The binder covers a largely hydrophobic face of a metal-binding protein from Cyanophyceae, made up of several strands, the neighbouring loops and the C-terminal tail. All structures and binding outcomes here come from computation, not experiment.

Target sequence: MSKHILFICKSCNAKSEQEHTSDPSDGTKLLNQLQILHQTWPHQADLEIREVGCLWTCSSPCAVAFSAPDKATYLFTQVPATESAKALLKFGEHYLASNDGTIPWKHFPEALQSASIAKIPSV

Starting binder: GEPIIEIDRNSAEFQFFIRNPDSPESLREFKPRLRRSGGPLYHILPALIFILYIRRGFDEEEVRAALAD

Each round mutates the reference, the best design so far, which is replaced only when a variant ranks better.

## Round 1: Arg9Glu, Leu48Asn

Binder Arg9, in the N-terminal loop, touches target Pro121 and hydrogen-bonds to Ser122; Leu48, in helix 3, meets target Ile120. The variant ranks far worse. It cannot be placed reliably on the target, so neither the charge reversal nor the lost hydrophobic side chain can be singled out.

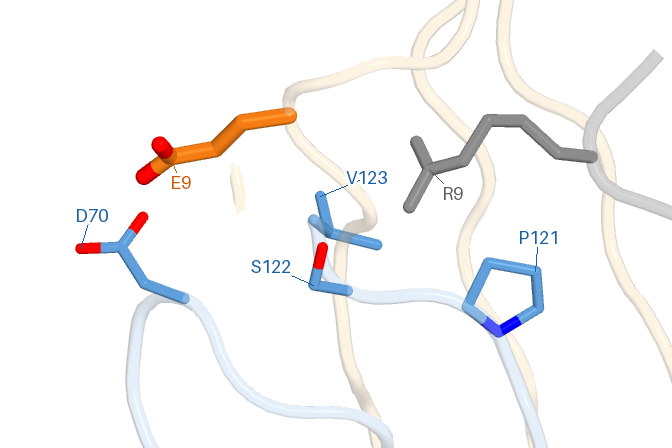
Arg9Glu overlaid on the earlier pose near target Pro121 and Ser122, with the old side chain gray, the new orange and the target blue. Here and below, any dashes link polar atoms that lie close in one sampled model; a bond that most other predictions lack is treated as absent in the text.

## Round 2: Arg9Tyr, Phe14Ala, Leu52Val

Besides Arg9, this changes binder Phe14 (helix 1), against target Ile120, Pro121 and Val123, and Leu52 (helix 3), against Val123. Predicted binding is essentially unchanged. Tyr9 keeps only target Pro121, Ala14 grazes Val123, and binder Val52 adds target Thr73. New packing may offset the losses.

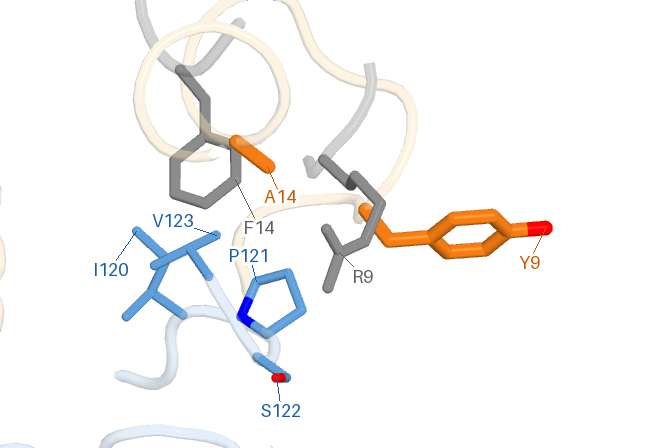
Arg9Tyr and Phe14Ala beside target Ile120, Pro121, Ser122 and Val123.

## Round 3: Arg64Asn

Binder Arg64, in helix 4, lies against target Trp56. Computed binding goes up, and Asn64 enters the reference. It retains the packing and adds a hydrogen bond to Trp56, suggesting that a short amide suits the indole ring's polar edge.

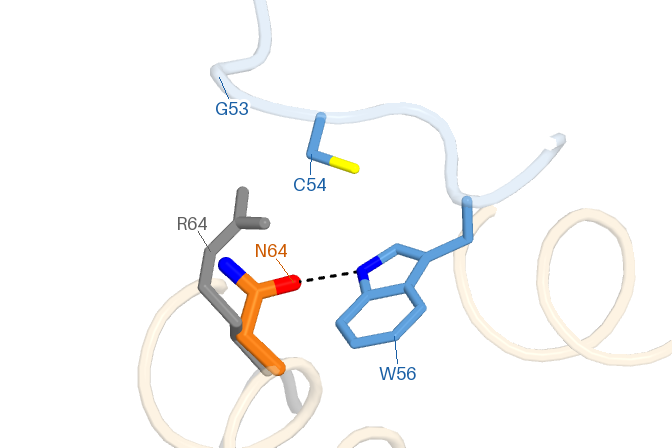
Arg64Asn with target Gly53, Cys54 and Trp56.

## Round 4: Arg9Val

Binder Arg9, which contacts target Pro121 and Ser122, changes alone. The design ranks worse. Val9 reaches Pro121 but loses the bonds to Ser122, and binder Ile7 and Phe14 leave Pro121. Since Tyr9 was tolerated alongside other mutations without those bonds, side-chain size may matter too.

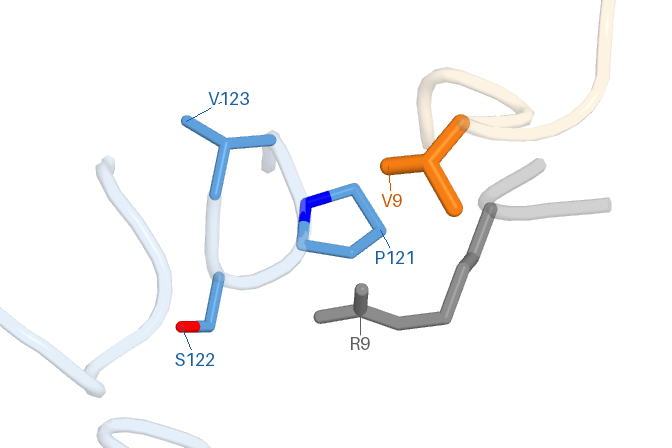
Arg9Val near target Pro121, Ser122 and Val123.

## Round 5: Arg9Phe, Leu52Met, Leu67Glu

Binder Arg9 and Leu52 hold the target's tail, while Leu67, in helix 4, touches target Trp56. Predicted binding is sharply reduced, and no dependable pose emerges. A charge beside Trp56 could be costly, but the mutations cannot be separated.

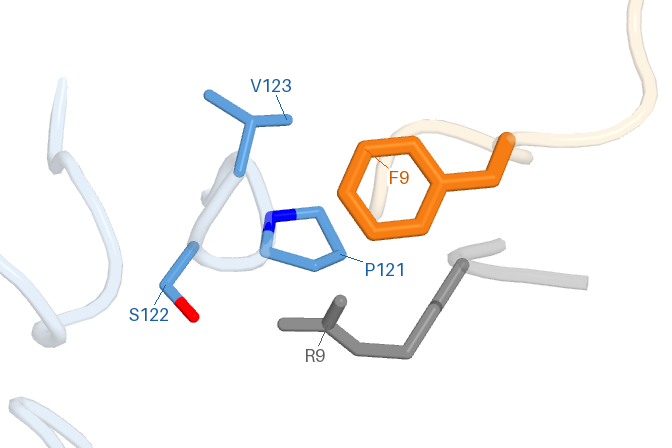
Arg9Phe near target Pro121, Ser122 and Val123.

## Round 6: Glu6Gln, Ile7Asp, Ala47Ile

Binder Glu6 forms a salt bridge with target Lys119. Ile7 bonds to that residue's backbone and touches Ile120 and Pro121, while Ala47 (helix 3) skims target Leu55, Trp56 and Leu75. Computed binding goes down. Ile47 gains packing, but Gln6 takes over the backbone bond, Asp7 loses Ile120, and binder Ile4 leaves its hydrophobic patch. The N-terminal segment appears to slip.

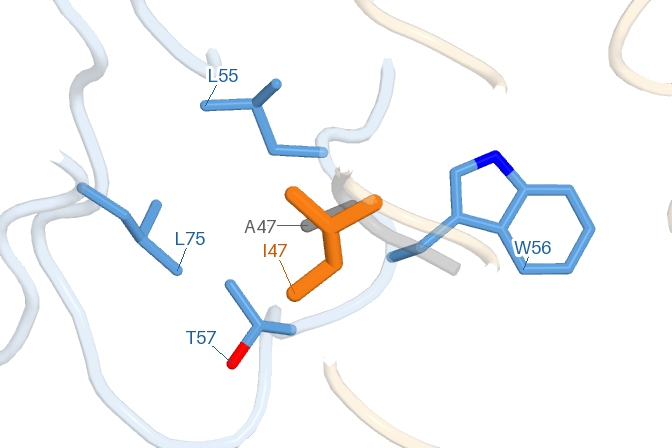
Ala47Ile among target Leu55, Trp56, Thr57 and Leu75.

## Round 7: Asn64Val

Binder Asn64 both touches and hydrogen-bonds to target Trp56. The variant ranks worse. Valine preserves the packing but has no polar group, which supports the bond as the source of asparagine's advantage.

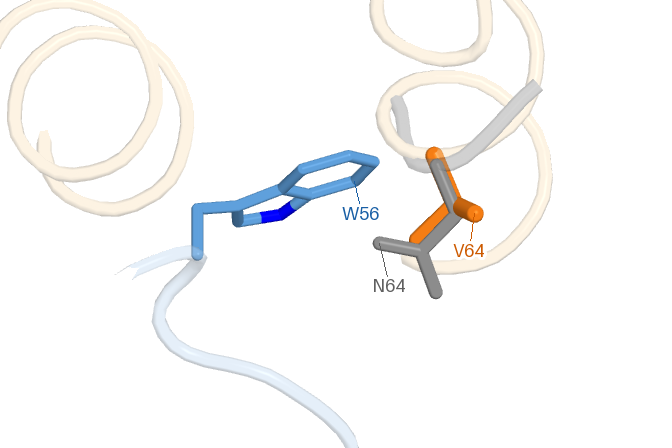
Asn64Val beside target Trp56.

## Round 8: Glu6Ala, Leu52Met, Arg55Ser

Binder Glu6 pairs with target Lys119, Leu52 touches Val123, and Arg55 (helix 3) spans target Phe7, Ser67, Ala68 and Pro69. Predicted binding is reduced. Met52 keeps Val123, but Ala6 and Ser55 hardly reach the target, so either shortening could be responsible.

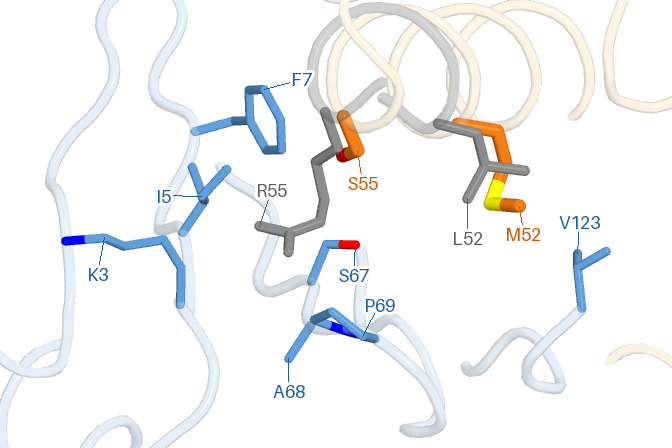
Arg55Ser and Leu52Met near target Phe7, Ser67, Ala68, Pro69 and Val123.

## Round 9: Ile51Glu

Binder Ile51, in helix 3, sits on target Phe7, Leu55 and Ala65. Computed binding falls steeply. The binder shifts, Glu51 only brushes target Val123, and Arg9 loses its bonds to target Ser122. Burying a carboxylate on this nonpolar patch is probably too costly.

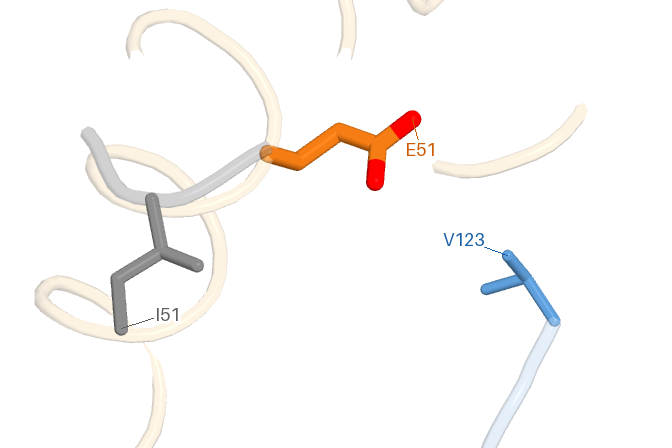
Ile51Glu near target Val123, with the old binder overlaid on the new pose.

## Round 10: Ile18Met, Arg55Ser, Asn64Met

Binder Ile18 (helix 1) touches target Val123, Arg55 covers Phe7 and Ser67 through Pro69, and Asn64 bonds to Trp56. This combination ranks worse. Met18 keeps its contact, Ser55 retains only target Phe7, and Met64 trades Trp56 for Cys54. Both losses echo earlier rounds and may contribute.

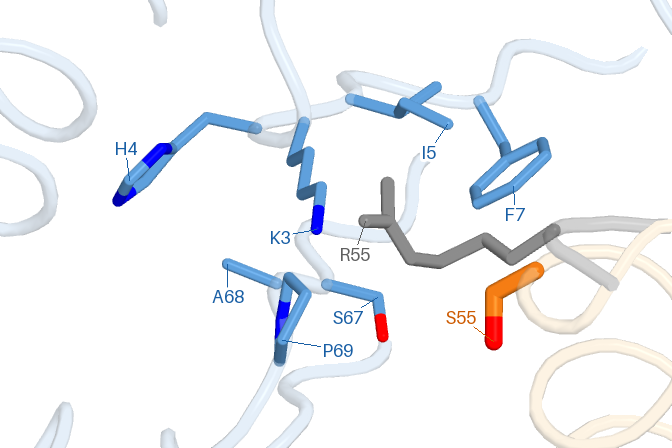
Arg55Ser near target Phe7, Ser67, Ala68 and Pro69.

## Round 11: Ile7Val, Phe50Trp, Ile51Glu

Binder Ile7 lies along target Lys119 through Pro121. In helix 3, Phe50 meets target Val52, Leu55 and Trp56, and Ile51 meets Phe7, Leu55 and Ala65. Predicted binding is greatly reduced. Val7 keeps its contacts, but Trp50 moves to target Phe7 and Glu51 to Val123. Glu51 alone caused a large drop and could explain this one.

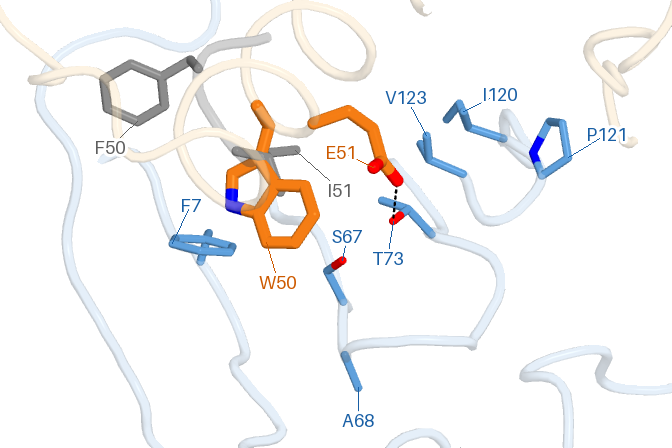
Phe50Trp and Ile51Glu near target Phe7 and Val123.

## Round 12: Pro46Met

Binder Pro46, in helix 3, rests on target Trp56. Computed binding stays about level, and the reference stands. Met46 touches the same ring, while gains and losses elsewhere along the helix seem to cancel.

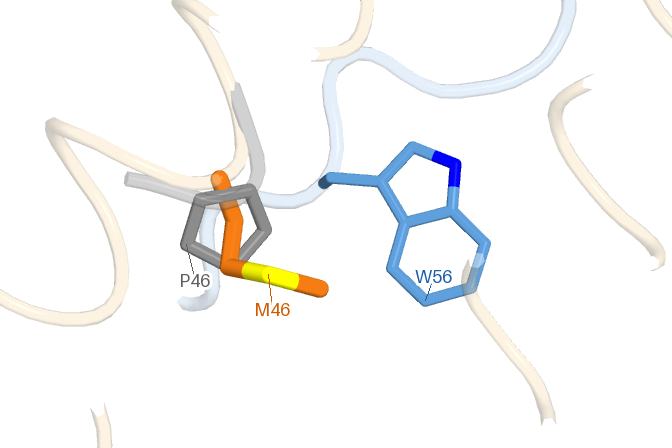
Pro46Met beside target Trp56.

## Round 13: Glu2Pro, Pro46Met

Binder Glu2, near the N-terminus, has no lasting target contact; Pro46 touches target Trp56. The pair ranks better and is carried forward. Pro2 lies against target Trp105, and Met46 keeps Trp56, although binder Glu6 loses its salt bridge. Because Met46 alone was neutral, the gain likely involves Pro2, whose rigid ring suits an aromatic face.

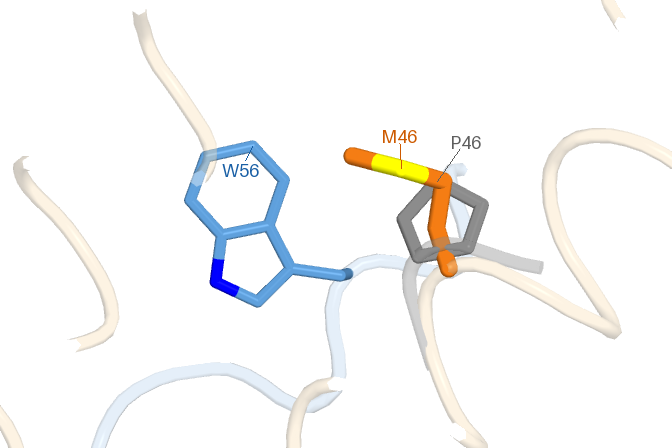
Pro46Met beside target Trp56.

## Round 14: Phe14Tyr, Gly39Glu, Ala47Ser

Binder Phe14 touches target Pro121 and Val123, Gly39 sits in a loop without persistent target contact, and Ala47 meets target Leu75. Predicted binding is improved, and all three join the reference. Tyr14 hydrogen-bonds to the backbone of target Pro121 and Ser122, and Ser47 to that of Leu55, while Glu39 stays clear. The added hydroxyls plausibly satisfy exposed backbone groups, though neither is tested alone.

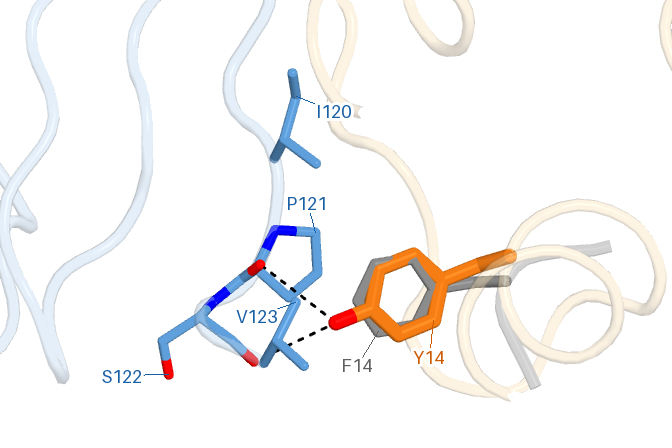
Phe14Tyr beside target Ile120, Pro121, Ser122 and Val123.

## Round 15: Ile7Leu, Ile18Tyr

Binder Ile7 bonds to the backbone of target Lys119 and touches Ile120 and Pro121; Ile18 meets Val123. Computed binding goes down. Leu7 loses Pro121 and Tyr18 finds no stable partner, so looser packing on the target's tail is the likely cause.

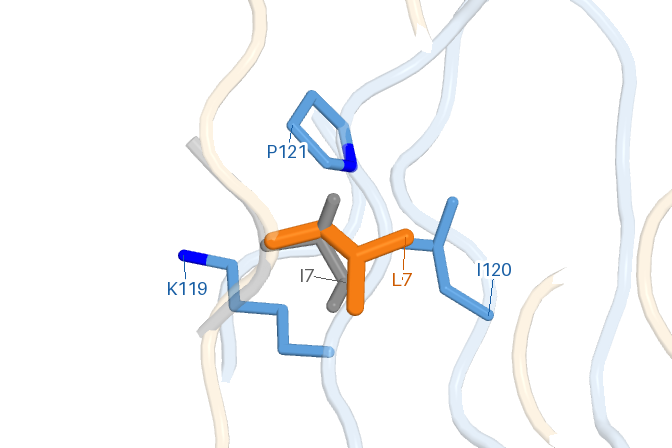
Ile7Leu along target Lys119, Ile120 and Pro121.

## Round 16: Phe50Val

Binder Phe50 covers target Val52, Leu55 and Trp56. The mutant ranks worse. Val50 makes only glancing contact, and binder Asn64 loses its packing against Trp56. Valine is probably too small to fill this space.

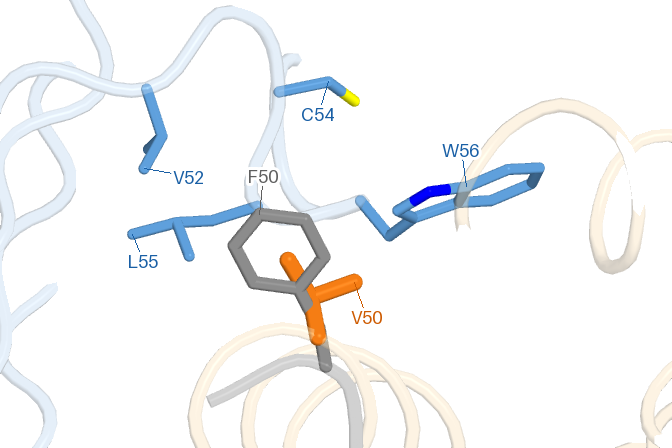
Phe50Val near target Val52, Cys54, Leu55 and Trp56.

## Round 17: Ile4Thr, His43Arg, Ile44Val

Binder Ile4, in the N-terminal loop, sits on target Trp105, Phe108 and Ile117. In helix 3, His43 touches target Thr57, and Ile44 meets Ala118 and Ile120. Predicted binding is reduced. Arg43 and Val44 keep their partners, but Thr4 exchanges its packing for a backbone bond to Ile117, and binder Pro3 leaves Trp105. That makes the smaller, polar Thr4 the main suspect.

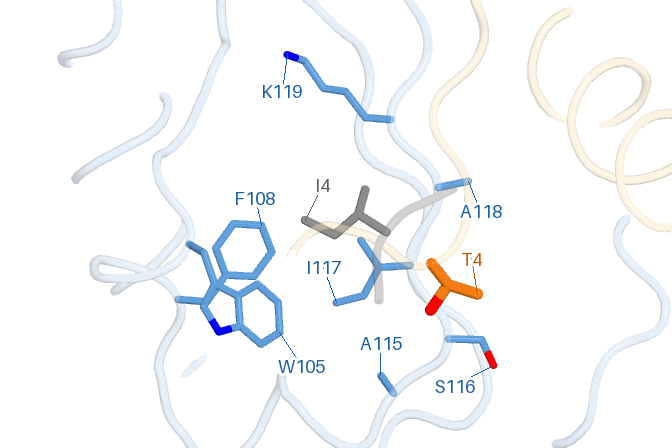
Ile4Thr near target Trp105, Phe108 and Ile117.

## What this target wants

The best design comes from round 14 and carries Glu2Pro, Phe14Tyr, Gly39Glu, Pro46Met, Ala47Ser and Arg64Asn. It ranks far better than the start, with a confidently predicted interface.

Final binder: GPPIIEIDRNSAEYQFFIRNPDSPESLREFKPRLRRSGEPLYHILMSLIFILYIRRGFDEEEVNAALAD

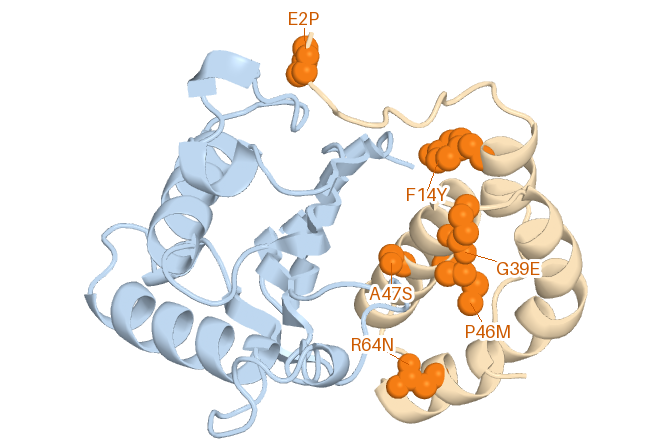
The final complex, with the target pale blue, the binder pale orange and the changed side chains as orange spheres.

The predictions favor a hydrophobic centre on binder helix 3: nonpolar Ile51 over target Phe7 and Leu55, and bulky Phe50 against Val52, Leu55 and Trp56. They also favor an N-terminal segment whose backbone pairs with target Ile117 and Lys119, with binder Pro2 and Ile4 on target Trp105 and Ile7 on Ile120 and Pro121.

Around these patches, they favor well-placed hydrogen bonds, from binder Asn64 to target Trp56 and from Arg9 to Ser122. Binder Tyr14 and Ser47, bonding to the target's backbone, and a long side chain at 55 look useful too, though that evidence comes from combined mutations.

The clearest things to avoid are a negative charge at binder position 51 and valine at 9, 50 or 64. Less certainly, the predictions disfavor polar replacements at 4, 7, 48 and 67, where nonpolar side chains meet the target's hydrophobic surface.